# Minibinder substitutions against a Bacillota DUF5655 domain

The starting design is a 76-residue, three-helix minibinder directed at a DUF5655 domain-containing protein from Bacillota.

Target sequence: MTNGDLRVKLYSFFSNHEEQISLFLAVEKMINSIGPASIEIRKSQISFGTKTKFAWVWLPQPSSKKRPENSIVLTFGVGRFIENKRIVDSVEPYPGRWTHHVIIQNEADLNKEVFTWLCEAYTFSLIRGRNRKSAFQIPFRAS

Starting design: MVDLSKYTKEQQEFIEAWLAFSKLSKEFRANPEKFSKKEKKEYKKKAKEFDKLYDEFIESDDFSFQELFEIFKDFQ

Predicted starting complex, target first:
């Protein structure tokens, strides 16, 4: 990834909050140890992908007790429900696709469990990418 | 039952597509024996199509991630 443009967008996304940026960089380092992944920085989210997206970083609402100050939310997509004390929320938007949320408040929170889940999400994204080749596509946003 | 009046037209279109697919998914999961081999194949095709639409909508940044999950929880 181009370092200069990405760094400017990254600092802008976090409003120069160094603690959150440091946590994001730790997530990126962990994901990079799994394999190649694209990074896209949007207004409200940063995504990691292969052929499809598998992980997202976004910011907690300031007033939320479940999402401590100076933390980030790490979301990852797998094909199964995971019940674990580290997962603060889970959604199955449709059968066979789960997203799970983990709060990252310090680097120690990026432990072996989280690494294993990111590996599973990475693999799931590759499977989903292969399955899309024959699907017809109608753009949802046609504006 | 679901009040969509607080969403933009583009947001409403996505939510309606999601509700339609979610209804089909719930029917399939509840009674898979009622689906023929052809209907199961068509369901899988629609699931792949919605999987891609869901990703594209997330990437559009039309909803924040917080808003998306609040909407999905309301429809669970």

Every structure and binding effect described here is computed rather than measured.

Binder helix 1 lies along the target's E92–P95 loop. Helix 2 presents D51 and D55 to the target's R97, R128 and R132, then runs toward its R42–Q45 loop. Helix 3 sets F65, F69 and F72 against a surface formed by the target's W56, W58, V91, P93 and H101. Each design is compared with its parent, the best design up to that point.

## 1. E10→D + I58→V

Predicted affinity is essentially unchanged, and the parent stays. Neither acid at binder position 10 makes steady contact. Valine keeps the hydrogen bond from position 58 to the target's Q45, a backbone interaction that plausibly tolerates a shorter side chain.

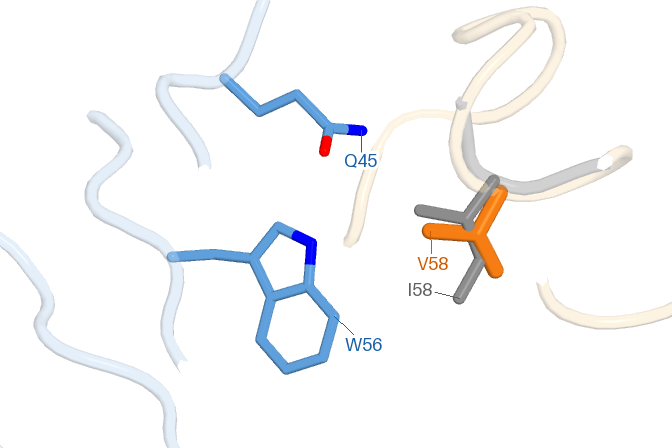
I58→V near target Q45 and W56, with the old side chain gray, the new one orange and target residues blue. Here and below, any dashes link polar atoms that lie close in one sampled model; the discussion ignores those that don't recur across predictions.

## 2. K45→F + E56→S + F65→Y

The modelled interface deteriorates, so the set is dropped. Binder positions 45 and 56 make no steady contact before or after. Y65 retains the phenylalanine's packing on the target's W56 and W58 and also reaches Q45 and T75, but binder D61 loses its hydrogen bond to target S44. The added hydroxyl may be awkward to bury, though it is not tested alone.

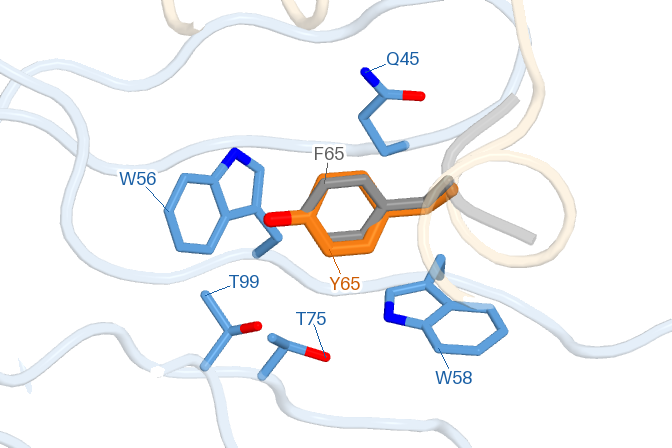
F65→Y among target Q45, W56, W58, T75 and T99.

## 3. F14→V + F65→Y

This pair is predicted to diminish binding sharply and is discarded. No reliable binding arrangement emerges, so contacts cannot be compared. Binder F14 has no steady target contact in the parent, and shrinking it might loosen the binder's own core. Tyrosine at 65 could also contribute.

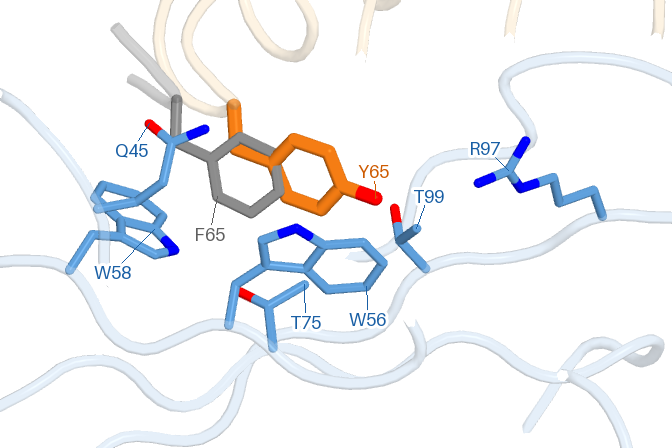
F65→Y with target Q45, W56, W58, T75, R97 and T99.

## 4. I58→M + E59→N

Predicted affinity increases, and this design becomes the parent. M58 keeps the backbone hydrogen bond to target Q45, while its longer, flexible side chain reaches target W56. N59 preserves the contacts with the target's R42 and K53 and removes a negative charge close to its E40. Better packing, relief of repulsion or both could account for the gain.

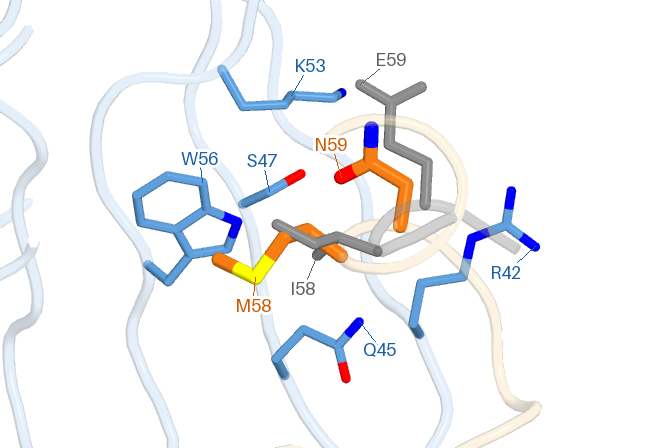
I58→M + E59→N beside target R42, Q45, S47, K53 and W56.

## 5. F21→D + S25→N

The pair is computed to be strongly unfavorable and is not kept. Binder F21 rests on target Y94 in the parent, whereas D21 forms a salt bridge with target R132. N25 still touches the target's P95 and also hydrogen-bonds to R132. The binder shifts, and its D51 and D55 lose part of their arginine pairing. The new polar contacts seem a poor trade for aromatic packing and the existing charge network.

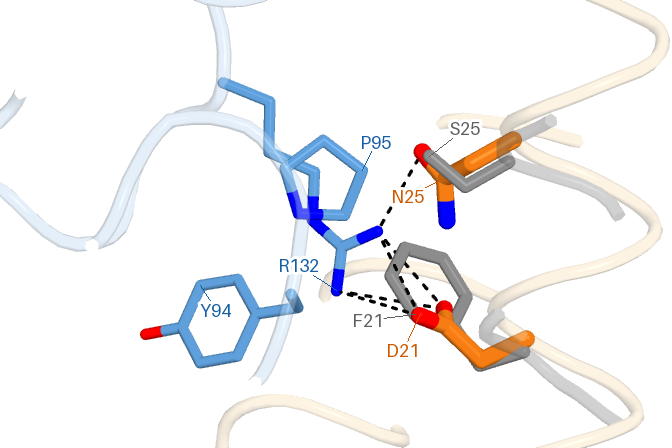
F21→D + S25→N near target Y94, P95 and R132.

## 6. A47→H + D51→G

The modelled interface improves, and both substitutions are carried forward. Where A47 has no steady contact, H47 lies against target Y94 and hydrogen-bonds to the backbone of target P95. Glycine gives up D51's hydrogen bond to Y94 and its salt bridges with the target's R97, R128 and R132. The binder repositions, bringing its F63 onto target Q45 and its F65 onto target T75 and H101. Glycine may make room for this fit, or histidine may simply outweigh the lost bonds.

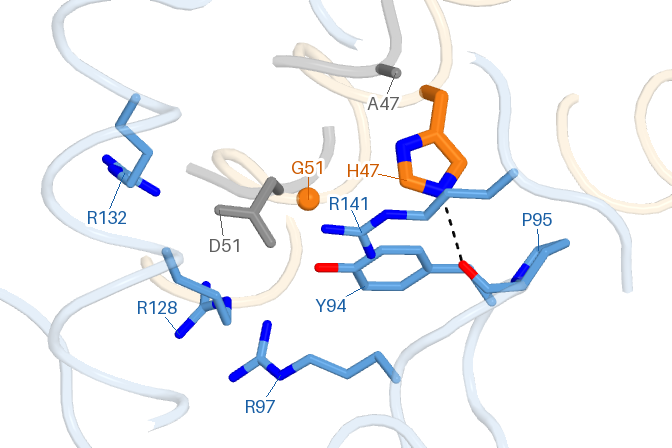
A47→H + D51→G facing target Y94, P95, R97, R128, R132 and R141.

## 7. H47→V + D55→K + F65→Q

These substitutions are expected to reduce affinity, and the parent stands. V47 touches target P95 but loses histidine's hydrogen bond and its contact with target Y94. K55 replaces the arginine salt bridges with a positive charge beside target R128. Q65 gains a backbone hydrogen bond to target Q45 but leaves the target's W58 and H101. The binder moves, and any of these changes could be responsible.

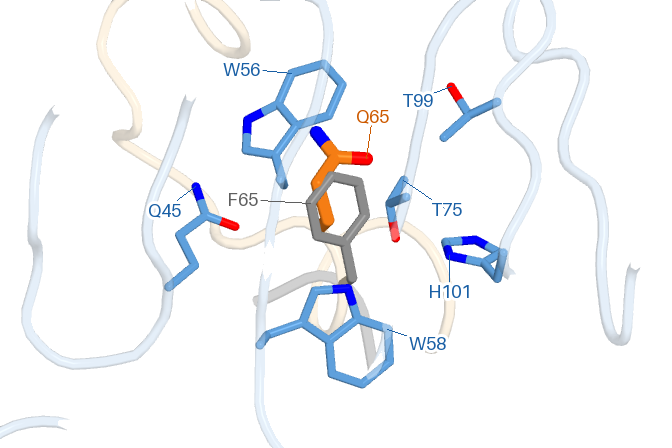
F65→Q among target Q45, W56, W58, T75, T99 and H101.

## 8. K48→I + F72→V

Predicted affinity decreases steeply, so neither substitution is retained. Binder position 48 is marginal either way, grazing target N131 before and Y94 after. V72 loses the phenylalanine's packing on the target's V91 and P93, and the binder shifts. Valine is probably too short to reach this hydrophobic patch, making it the likelier cause.

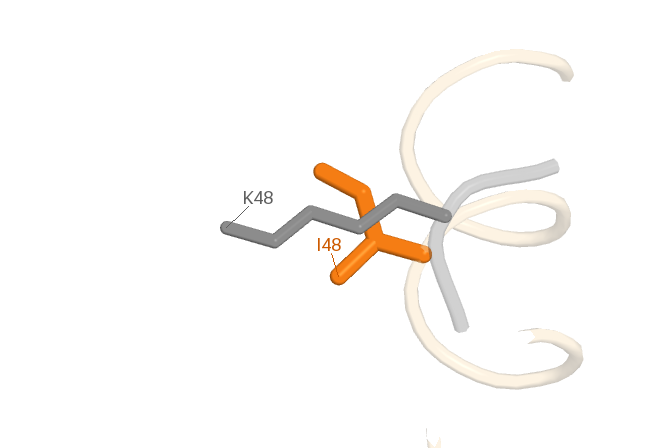
K48→I with the old binder laid onto the new pose and no target residue close enough to draw.

## 9. W18→F + F65→P + I71→V

The modelled interface holds about level, leaving the parent in place. F18 lacks tryptophan's hydrogen bond to the backbone of target P93 and only brushes that residue. P65 keeps contact with target W58, exchanging W56, T75 and H101 for S44 and Q45. Binder position 71 stays out of contact. New hydrogen bonds, from binder N59 to target W56 and binder Q76 to the target's E92 backbone, may offset the losses. In this combination, position 65 need not be aromatic.

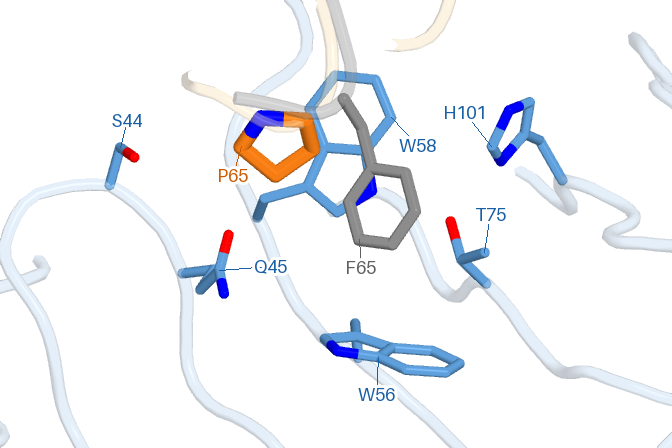
F65→P with target S44, Q45, W56, W58, T75 and H101.

## 10. F28→Y + G51→E

This design is computed to be unfavorable and is set aside. Neither ring at binder position 28 makes steady contact. E51 presses on target Y94 without recovering the salt bridges that aspartate makes in earlier designs. An unpaired acid may be costly here, although an effect of Y28 on the binder's fold remains possible.

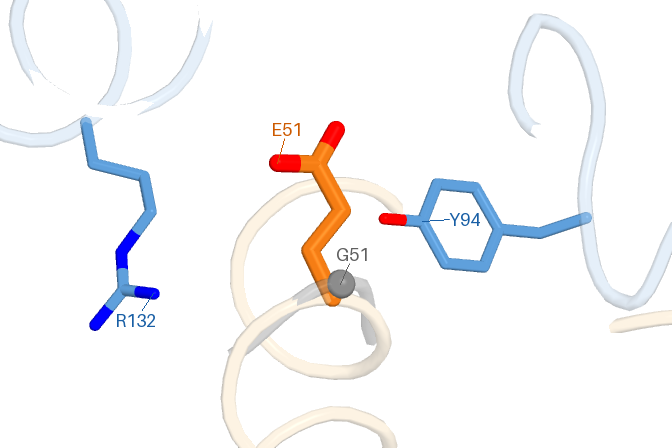
G51→E beside target Y94 and R132.

## 11. D55→G + D61→Q

The modelled interface deteriorates markedly, and the parent is retained. Binder position 61 makes only glancing contacts with the target's R42–Q45 loop in either form. G55 abandons the salt bridges with the target's R97, R128 and R132, and the binder shifts. With D51 already gone, D55 is probably the main counter-charge for these arginines. A further glycine may also weaken helix 2.

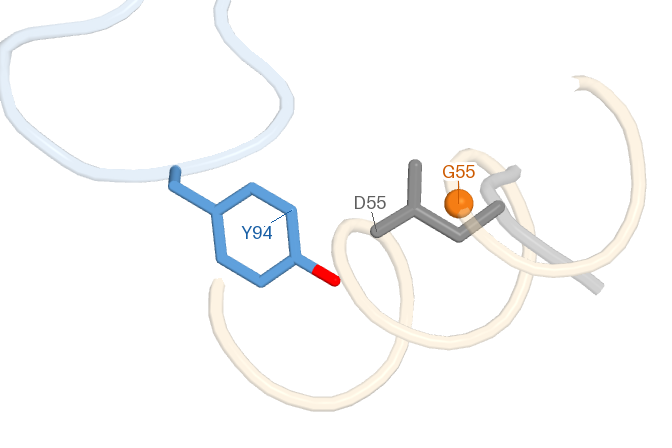
D55→G with target Y94, the old binder laid onto the new pose.

## 12. H47→S + F63→S

The two serines are predicted to diminish binding greatly and are not adopted. S47 only skims target P95, losing histidine's hydrogen bond and its packing on target Y94. S63 trades packing on target Q45 for a backbone hydrogen bond to target S44. As the binder moves, its M58 leaves target W56. Serine seems too small for one or both sites.

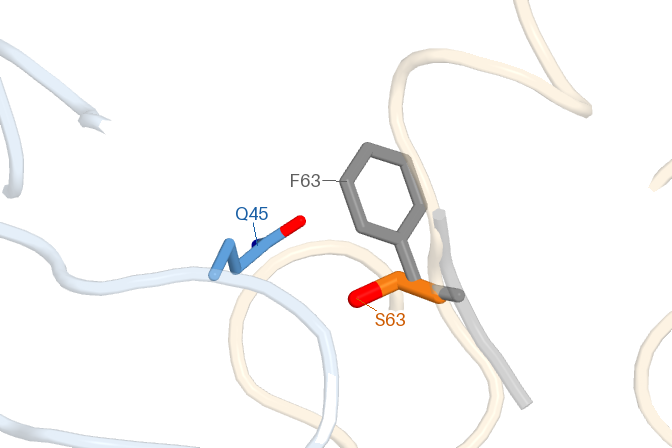
F63→S beside target Q45.

## 13. M58→N + N59→Q

Predicted affinity decreases substantially, and the parent stays. N58 makes only faint contact with the target's Q45, W56 and R97, losing methionine's packing and backbone hydrogen bond. Q59 keeps the backbone bond to target R42 and touches target K53. The short polar residue at 58, facing a tryptophan, is the more plausible liability.

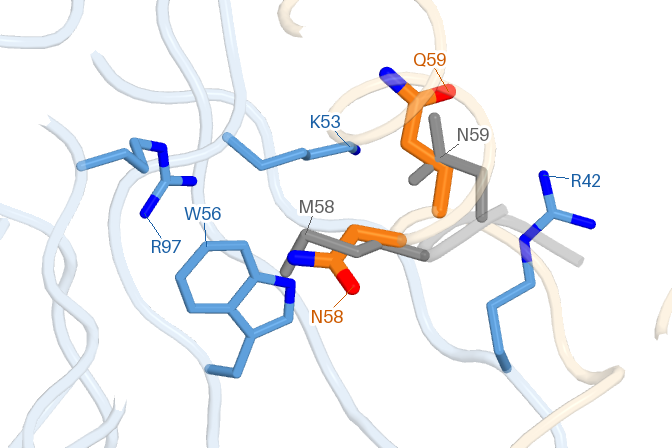
M58→N + N59→Q near target R42, K53, W56 and R97.

## 14. K48→R + M58→Y

The pair is expected to reduce affinity considerably and is discarded. R48 merely grazes target R132, as lysine does target N131. Y58 preserves methionine's contacts with the target's Q45 and W56, but binder F65 loses target T75 and H101. The rigid ring may crowd its neighbor, though these contacts do not fully explain so large a decline.

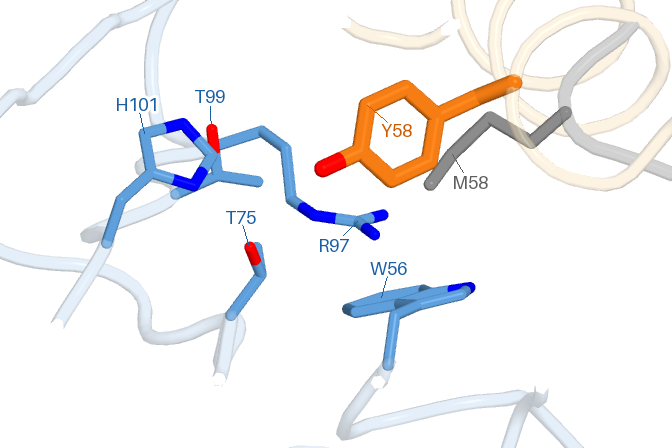
M58→Y among target W56, T75, R97, T99 and H101.

## 15. W18→F + K52→Y + F72→L

This combination is predicted to boost binding and becomes the parent. F18 packs against target P93 in place of tryptophan's hydrogen bond. Y52 keeps lysine's contact with target R132, offering an aromatic face instead of a like charge. L72 holds the target's V91 and P93, which valine does not reach in design 8. The binder shifts, its D61 engages target K43, and its F65 leaves target T75 and H101. No substitution can be credited alone.

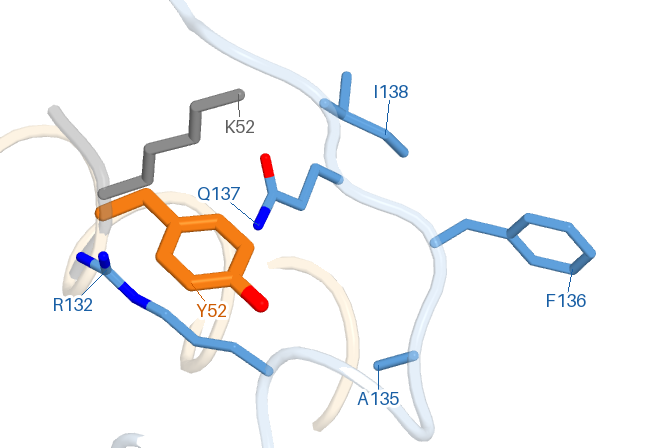
K52→Y beside target R132, A135, F136, Q137 and I138.

## 16. E49→D + L53→Q + Y54→F

The modelled interface deteriorates, so the parent stands. The shorter D49 loses contact with target I138. F54 stays on the target's P93 and Y94 but, lacking the hydroxyl, no longer touches R97. Binder position 53 makes no steady contact either way, although glutamine could disturb internal packing.

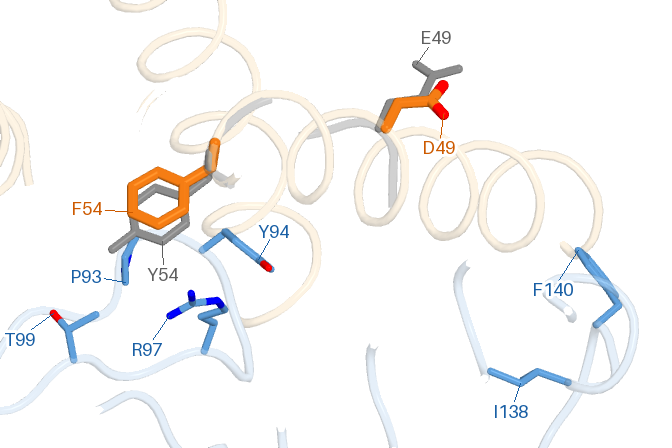
E49→D + Y54→F with target P93, Y94, R97, T99, I138 and F140.

## The best design and what the target wants

Design 15 is the best overall, with a confidently modelled interface and far higher predicted affinity than the start. It carries W18→F + A47→H + D51→G + K52→Y + I58→M + E59→N + F72→L.

Its sequence: MVDLSKYTKEQQEFIEAFLAFSKLSKEFRANPEKFSKKEKKEYKKKHKEFGYLYDEFMNSDDFSFQELFEILKDFQ

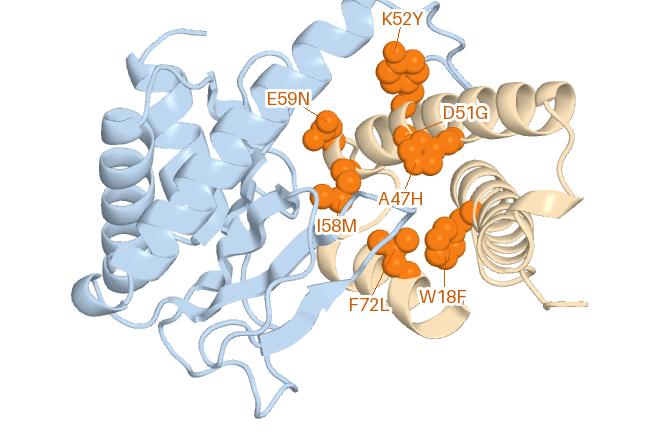
The whole final complex, with the target pale blue, the binder pale orange and side chains that differ from the start as orange spheres.

Most of these preferences are inferred from grouped substitutions. The predictions favor covering the target's P93–P95 loop with rings, supplied by binder F18, F21, H47, F50 and Y54. Histidine at 47 adds a hydrogen bond to the target backbone. The target's arginine cluster is best served by an acid at binder position 55, accompanied by glycine at 51 and tyrosine at 52.

On the target's tryptophan-bearing strands, the predictions favor flexible methionine at binder position 58, with neutral asparagine beside it at 59. Binder F65 and F69 cover this surface, although proline at 65 is tolerated in one combination. Position 72 suits leucine or phenylalanine, long enough to reach the target's V91 and P93. The best model also pairs binder R29 with target E92, binder K73 with target D89, and binder E56 and D62 with target R141, though no design isolates their value.

The predictions discourage removing or reversing the charge at binder position 55, putting an acid at 21 or glutamate at 51, and shrinking 47 to serine or valine or 72 to valine. Designs with asparagine or tyrosine at 58, or tyrosine or glutamine at 65, also fare worse.